Biochemist: The target is the chemotaxis protein CheW from Halobacteria: MSDTTQVLTFTLGDEEYCVPIEYVAEIVGGDTVRSVPNTEPHVEGVTDLRGETTTIVDPSTLLEVDTGQLLTDGGEATERIIVLDADALGTESPVGWLVEEVRAVNEVASDALDTGSVTESPFLRGFLKDDADDNFTLWLDPHELTA

The starting minibinder is: SRRERRERREELRAKLEKIVNAQAADILFKLGGKLGGPQRQEFFAAGQPMAKAVLAAVAEDPLYYLSEEGREILREEFYDRFDEIYREVAAAAQ

Structural biologist: All the structures and binding changes here are computed predictions, not experimental observations.

Biochemist: Is Q41R bad news for predicted binding?

Structural biologist: No, it's good news, and this becomes the best design so far. Q41, on the binder's second helix, touches only target Q6. Arginine keeps that packing and backbone hydrogen bond, and adds a hydrogen bond to target T4 and a salt bridge to E107. Its reach and positive charge probably explain the gain.

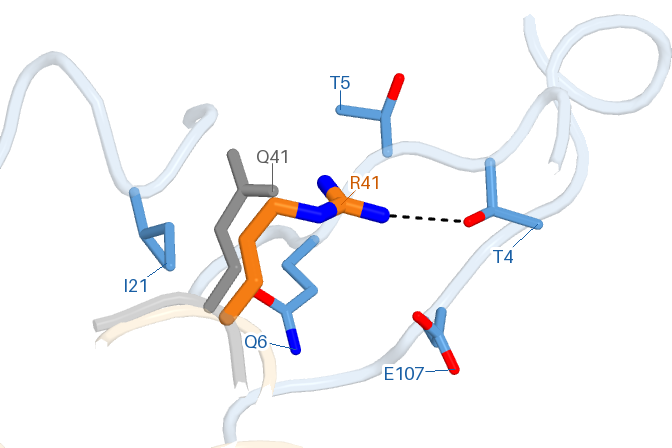
Q41R near target T4, Q6 and E107, with the old side chain gray, the new one orange and target residues blue. Throughout, dashed lines are the polar contacts of just the one model drawn; a bond that most other predictions lack is treated as absent in the text.

Biochemist: With R41 in place, does D26E/F29K/F44R compromise predicted recognition of the target?

Structural biologist: Yes, severely, and no reliable bound arrangement emerges. Binder F29, on the first helix, nestles against target L8, I21, V24, I27 and V105, while F44 shares I21 and V105. Putting charges on this hydrophobic patch is probably costlier than lengthening binder D26, which pairs with target R80, though the effects aren't separated.

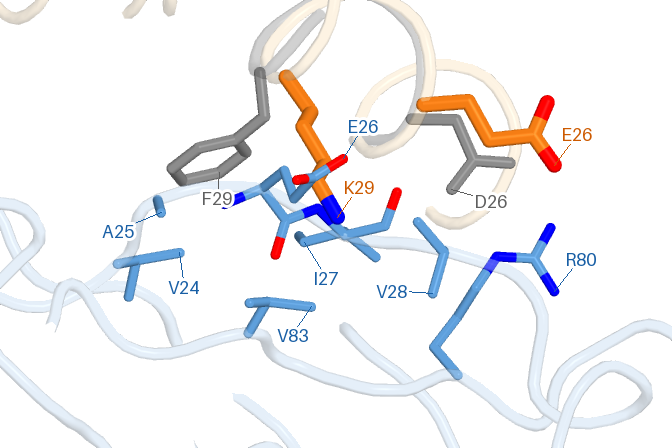
F29K and D26E overlaid on the earlier pose, near target V24, I27 and R80.

Biochemist: True or false: Q23D/Q48M would cost the binder some predicted binding.

Structural biologist: True, a great deal. Binder Q23 only grazes target R80, and aspartate forms a salt bridge there. Methionine at 48 still lies against target A104 and V105, but loses glutamine's hydrogen bond to the V105 backbone. That bond may matter more than the new charge pair.

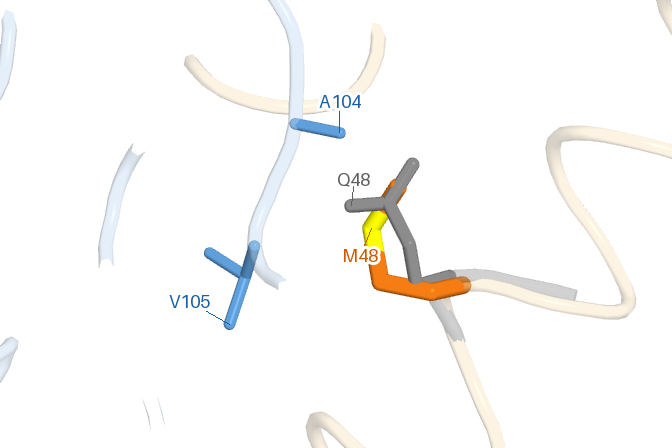
Q48M beside target A104 and V105.

Biochemist: Determine whether predicted binding rises after I19Y/D26V.

Structural biologist: No, it falls sharply, leaving the binder's placement uncertain. Binder I19 rests on target A77, in a loop where tyrosine may fit poorly, and valine cannot maintain the salt bridge from binder D26 to target R80. Either could be responsible.

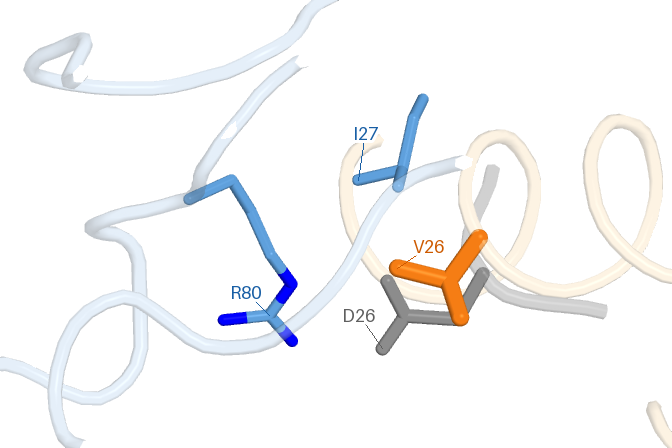
D26V overlaid on the earlier pose, near target I27 and R80.

Biochemist: Does R41D/F44D reduce the binder's predicted affinity?

Structural biologist: Yes, greatly, with no dependable complex. Aspartate at 41 would bring a like charge toward target E107, and at 44 it replaces the ring covering target I21 and V105. Both look ill suited to their surroundings.

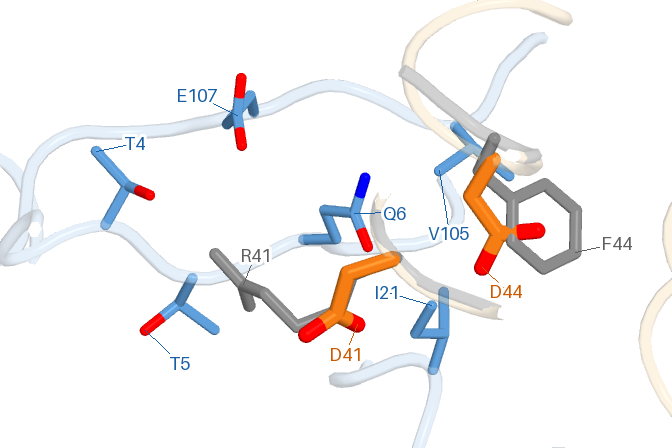
R41D and F44D overlaid on the earlier pose, near target I21, V105 and E107.

Biochemist: Is N21W/F29M bad news for modelled binding?

Structural biologist: Yes, very bad, and the docking becomes unreliable. Binder N21 lies against target R103, where tryptophan may be too bulky. Methionine keeps position 29 hydrophobic, but may not fill the patch as a flat, rigid ring does.

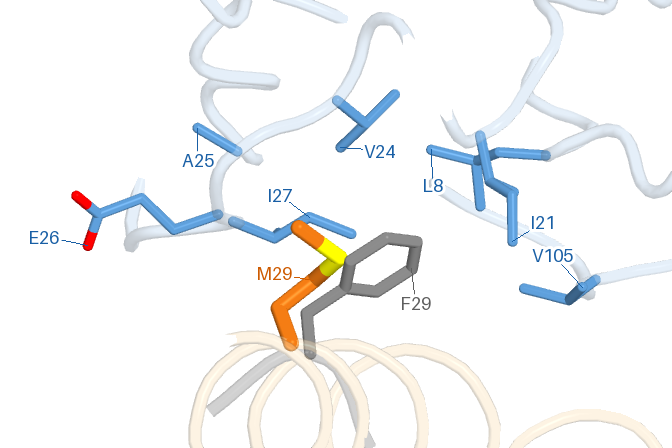
F29M overlaid on the earlier pose, near target L8, I21, V24, I27 and V105.

Biochemist: Does K18F/A22V/F44M compromise recognition in the predictions?

Structural biologist: Yes, badly enough that no position for the binder is convincing. Phenylalanine removes the positive charge of binder K18 beside target T78 and E101. Valine adds bulk where binder A22 skims target A77, R80 and V102, and methionine replaces the F44 ring. I can't apportion the loss.

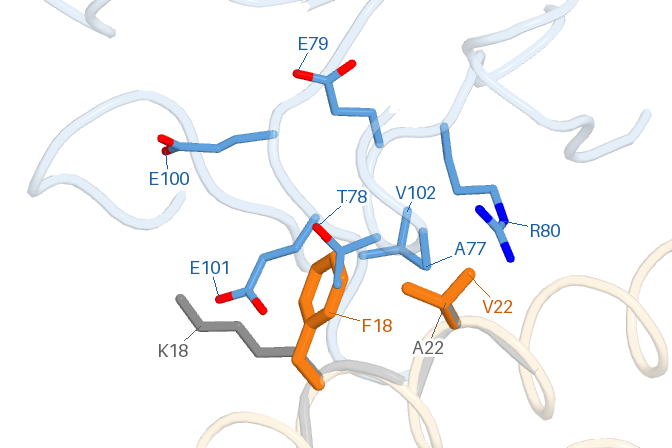
K18F and A22V overlaid on the earlier pose, near target T78, R80, E101 and V102.

Biochemist: True or false: A22W/F29W would cost some predicted binding.

Structural biologist: True, the loss is large and the bound geometry doubtful. Position 29 stays aromatic but grows, while the small alanine at binder position 22 becomes the largest side chain. Crowding at either site could keep the first helix from settling on the target.

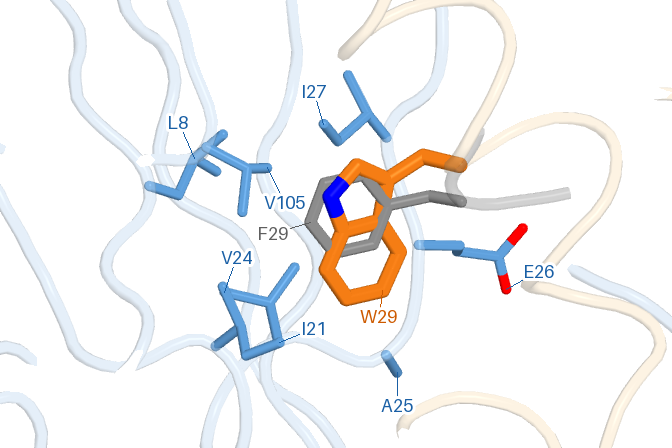
F29W beside target L8, I21, V24, I27 and V105.

Biochemist: Determine whether computed binding rises after F29Y/R40D.

Structural biologist: No, it drops steeply, without a trustworthy docked structure. Tyrosine brings a hydroxyl to the hydrophobic patch. Binder R40 donates hydrogen bonds to the backbone of target I21 and V24, which aspartate cannot do, and the charge reversal may also disfavor this acidic target.

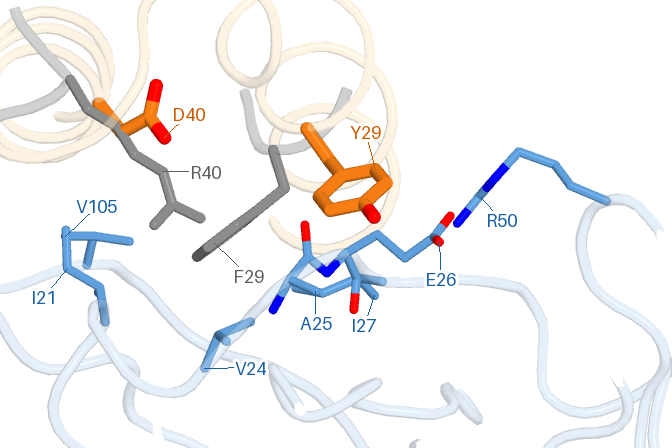
F29Y and R40D overlaid on the earlier pose, near target I21, V24 and I27.

Biochemist: Does K18R reduce predicted affinity?

Structural biologist: No, it leaves it about the same, so we keep lysine. Binder K18 touches target T78 and E101, whereas arginine touches only E101. Retaining a long, positive side chain beside that glutamate may be enough.

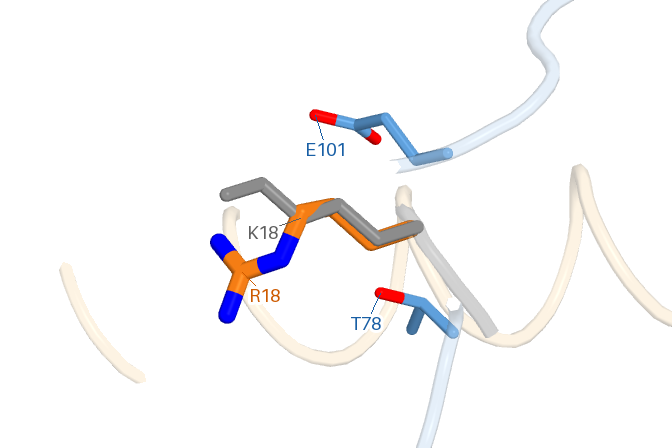
K18R beside target T78 and E101.

Biochemist: Is N21Q/A22D/A25S bad news for predicted binding?

Structural biologist: Yes, it's a major setback, with no well-defined binding mode. Glutamine lengthens the binder residue against target R103. Binder A22 and A25 both sit near target V102, with A25 also brushing I27. Polar replacements may shed water there without finding good partners, and both favor helices less than alanine.

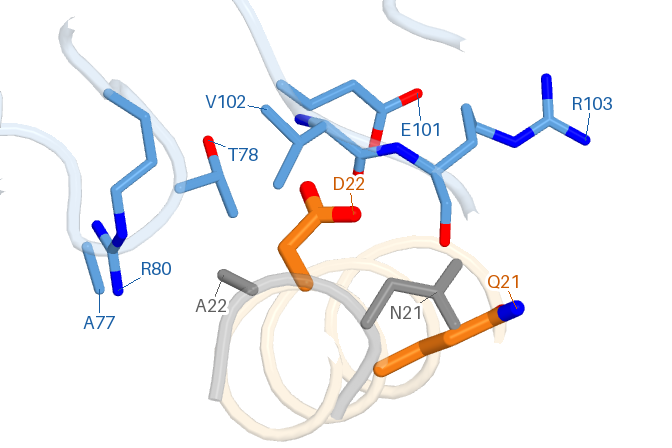
A22D and N21Q overlaid on the earlier pose, near target R80, V102 and R103.

Biochemist: Does R41L/A45L compromise modelled recognition?

Structural biologist: Yes, heavily, and where the binder sits becomes unclear. Leucine at 41 cannot reproduce arginine's polar links to target T4 and E107. Binder A45 just reaches target Q6, so a leucine there may crowd it.

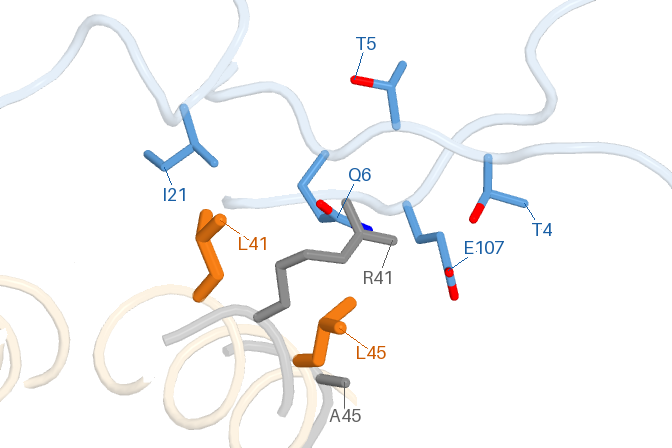
R41L and A45L beside target T4, Q6 and E107.

Biochemist: True or false: R41F would cost some predicted binding.

Structural biologist: True, a lot, and no credible complex remains. This single substitution isolates binder position 41. A phenyl ring offers bulk but no hydrogen bond or charge for target T4, Q6 and E107, which suggests this site needs polar chemistry.

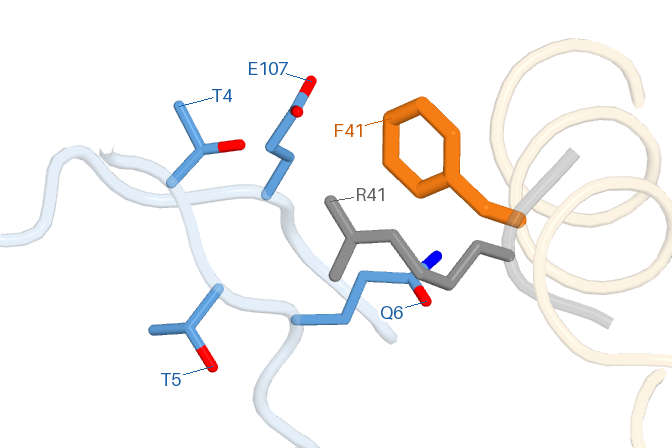
R41F beside target T4, Q6 and E107.

Biochemist: Determine whether predicted binding rises after A22L/A45D.

Structural biologist: No, it falls a long way. Leucine turns light contacts with target R80 and V102 into real packing, and aspartate hydrogen-bonds to target Q6, but lies near the similarly charged E107. Binder N21 moves from target R103 to A104 and binder L28 meets V105, while K18 loses target T78 and D26 stops packing against R80. Repulsion and a shifted helix may outweigh the new contacts.

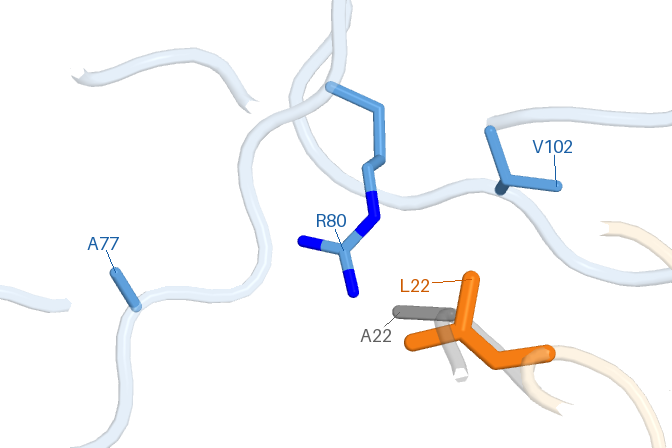
A22L beside target A77, R80 and V102.

Biochemist: Does K15R/G37L reduce predicted affinity?

Structural biologist: No, it raises it, and both substitutions join R41 in the best design so far. Binder position 15 has no persistent target contact before or after. Leucine at 37 reaches target I21 and E22, where glycine made no lasting contact, and may also steady the second helix. Binder A25 settles against target V102, although binder R40 loses its bonds to the target backbone. Leucine is the likelier contributor, but it isn't isolated.

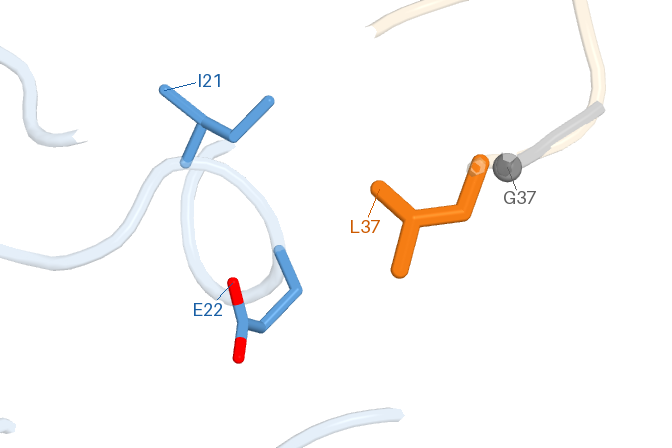
G37L beside target I21 and E22.

Biochemist: Is Q23N/R41E/A45G bad news for that design's predicted binding?

Structural biologist: Yes, very bad, with no reliable placement. Binder R41 now pairs with target E22, so glutamate would turn attraction into repulsion. Glycine at 45 may loosen the helix near target Q6, while asparagine shortens a side chain that hardly reaches target R80.

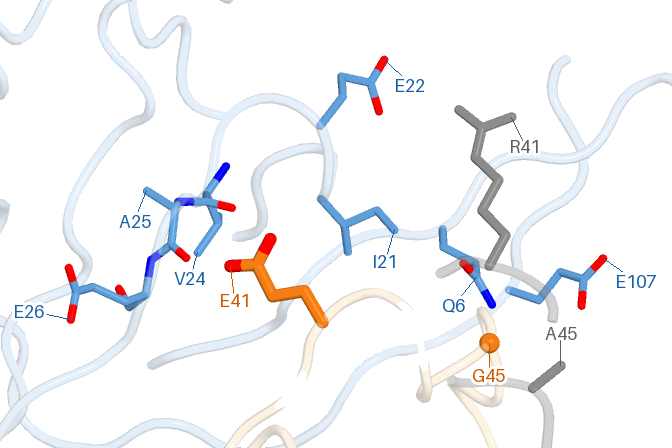
R41E and A45G overlaid on the earlier pose, near target Q6, E22 and E107.

Biochemist: Does D26E/L28M/L37M compromise predicted recognition?

Structural biologist: No, recognition improves, and all three are kept. Binder E26 preserves the salt bridge to target R80 and also reaches I27. M28 brushes target V105, where leucine had no stable contact, and M37 touches target E22 but no longer I21. Binder A22 closes onto R80, while A25 loses its packing on V102 and R41 its bridge to E22. These mixed changes don't single out a cause, but D26E's success in this company suggests the phenylalanine replacements drove the loss with D26E/F29K/F44R.

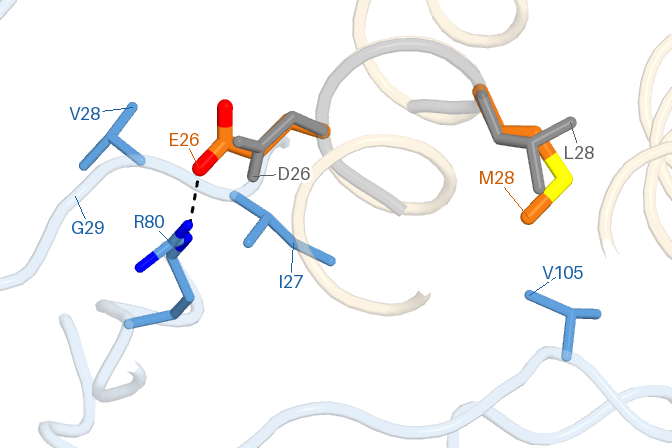
D26E and L28M beside target I27, R80 and V105.

Biochemist: Which design is best overall?

Structural biologist: That last variant, which differs from the start by K15R/D26E/L28M/G37M/Q41R. It has a confidently modelled interface and is predicted to bind far better than the starting design.

Its sequence is: SRRERRERREELRARLEKIVNAQAAEIMFKLGGKLGMPQRREFFAAGQPMAKAVLAAVAEDPLYYLSEEGREILREEFYDRFDEIYREVAAAAQ

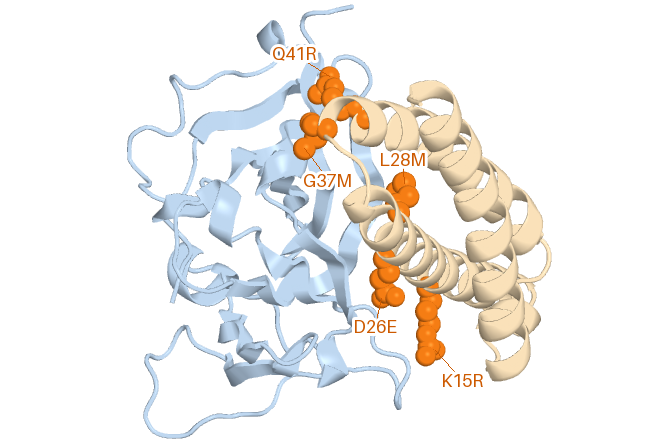
The final complex, with the target pale blue, the binder pale orange and side chains that differ from the start as orange spheres.

Biochemist: So what does this target want from a binder?

Structural biologist: The predictions favor a hydrophobic center with well-matched polar contacts around it. Binder F29 and F44 cover the patch formed by target L8, I21, V24, I27 and V105. Every variant replacing either does much worse, though always with other substitutions present.

The clearest single preference is arginine at binder position 41, hydrogen-bonding to target T4 and Q6. Its salt bridges come and go, so long reach and hydrogen bonding may matter as much as charge. The favored designs also keep Q48 bonded to the target V105 backbone, an acid at 26 facing target R80, and a positive residue at 18 beside target E101. Leucine or methionine at 37 adds packing on target E22, and in the final model binder R15 bonds to the backbone of target D73.

The predictions argue against acidic or hydrophobic residues at 41, charges on the hydrophobic patch, and an acid near target E107. More tentatively, they favor keeping N21 and the small alanines at binder positions 22, 25 and 45. A new contact is unlikely to help if it comes at the expense of those already holding the two helices in place.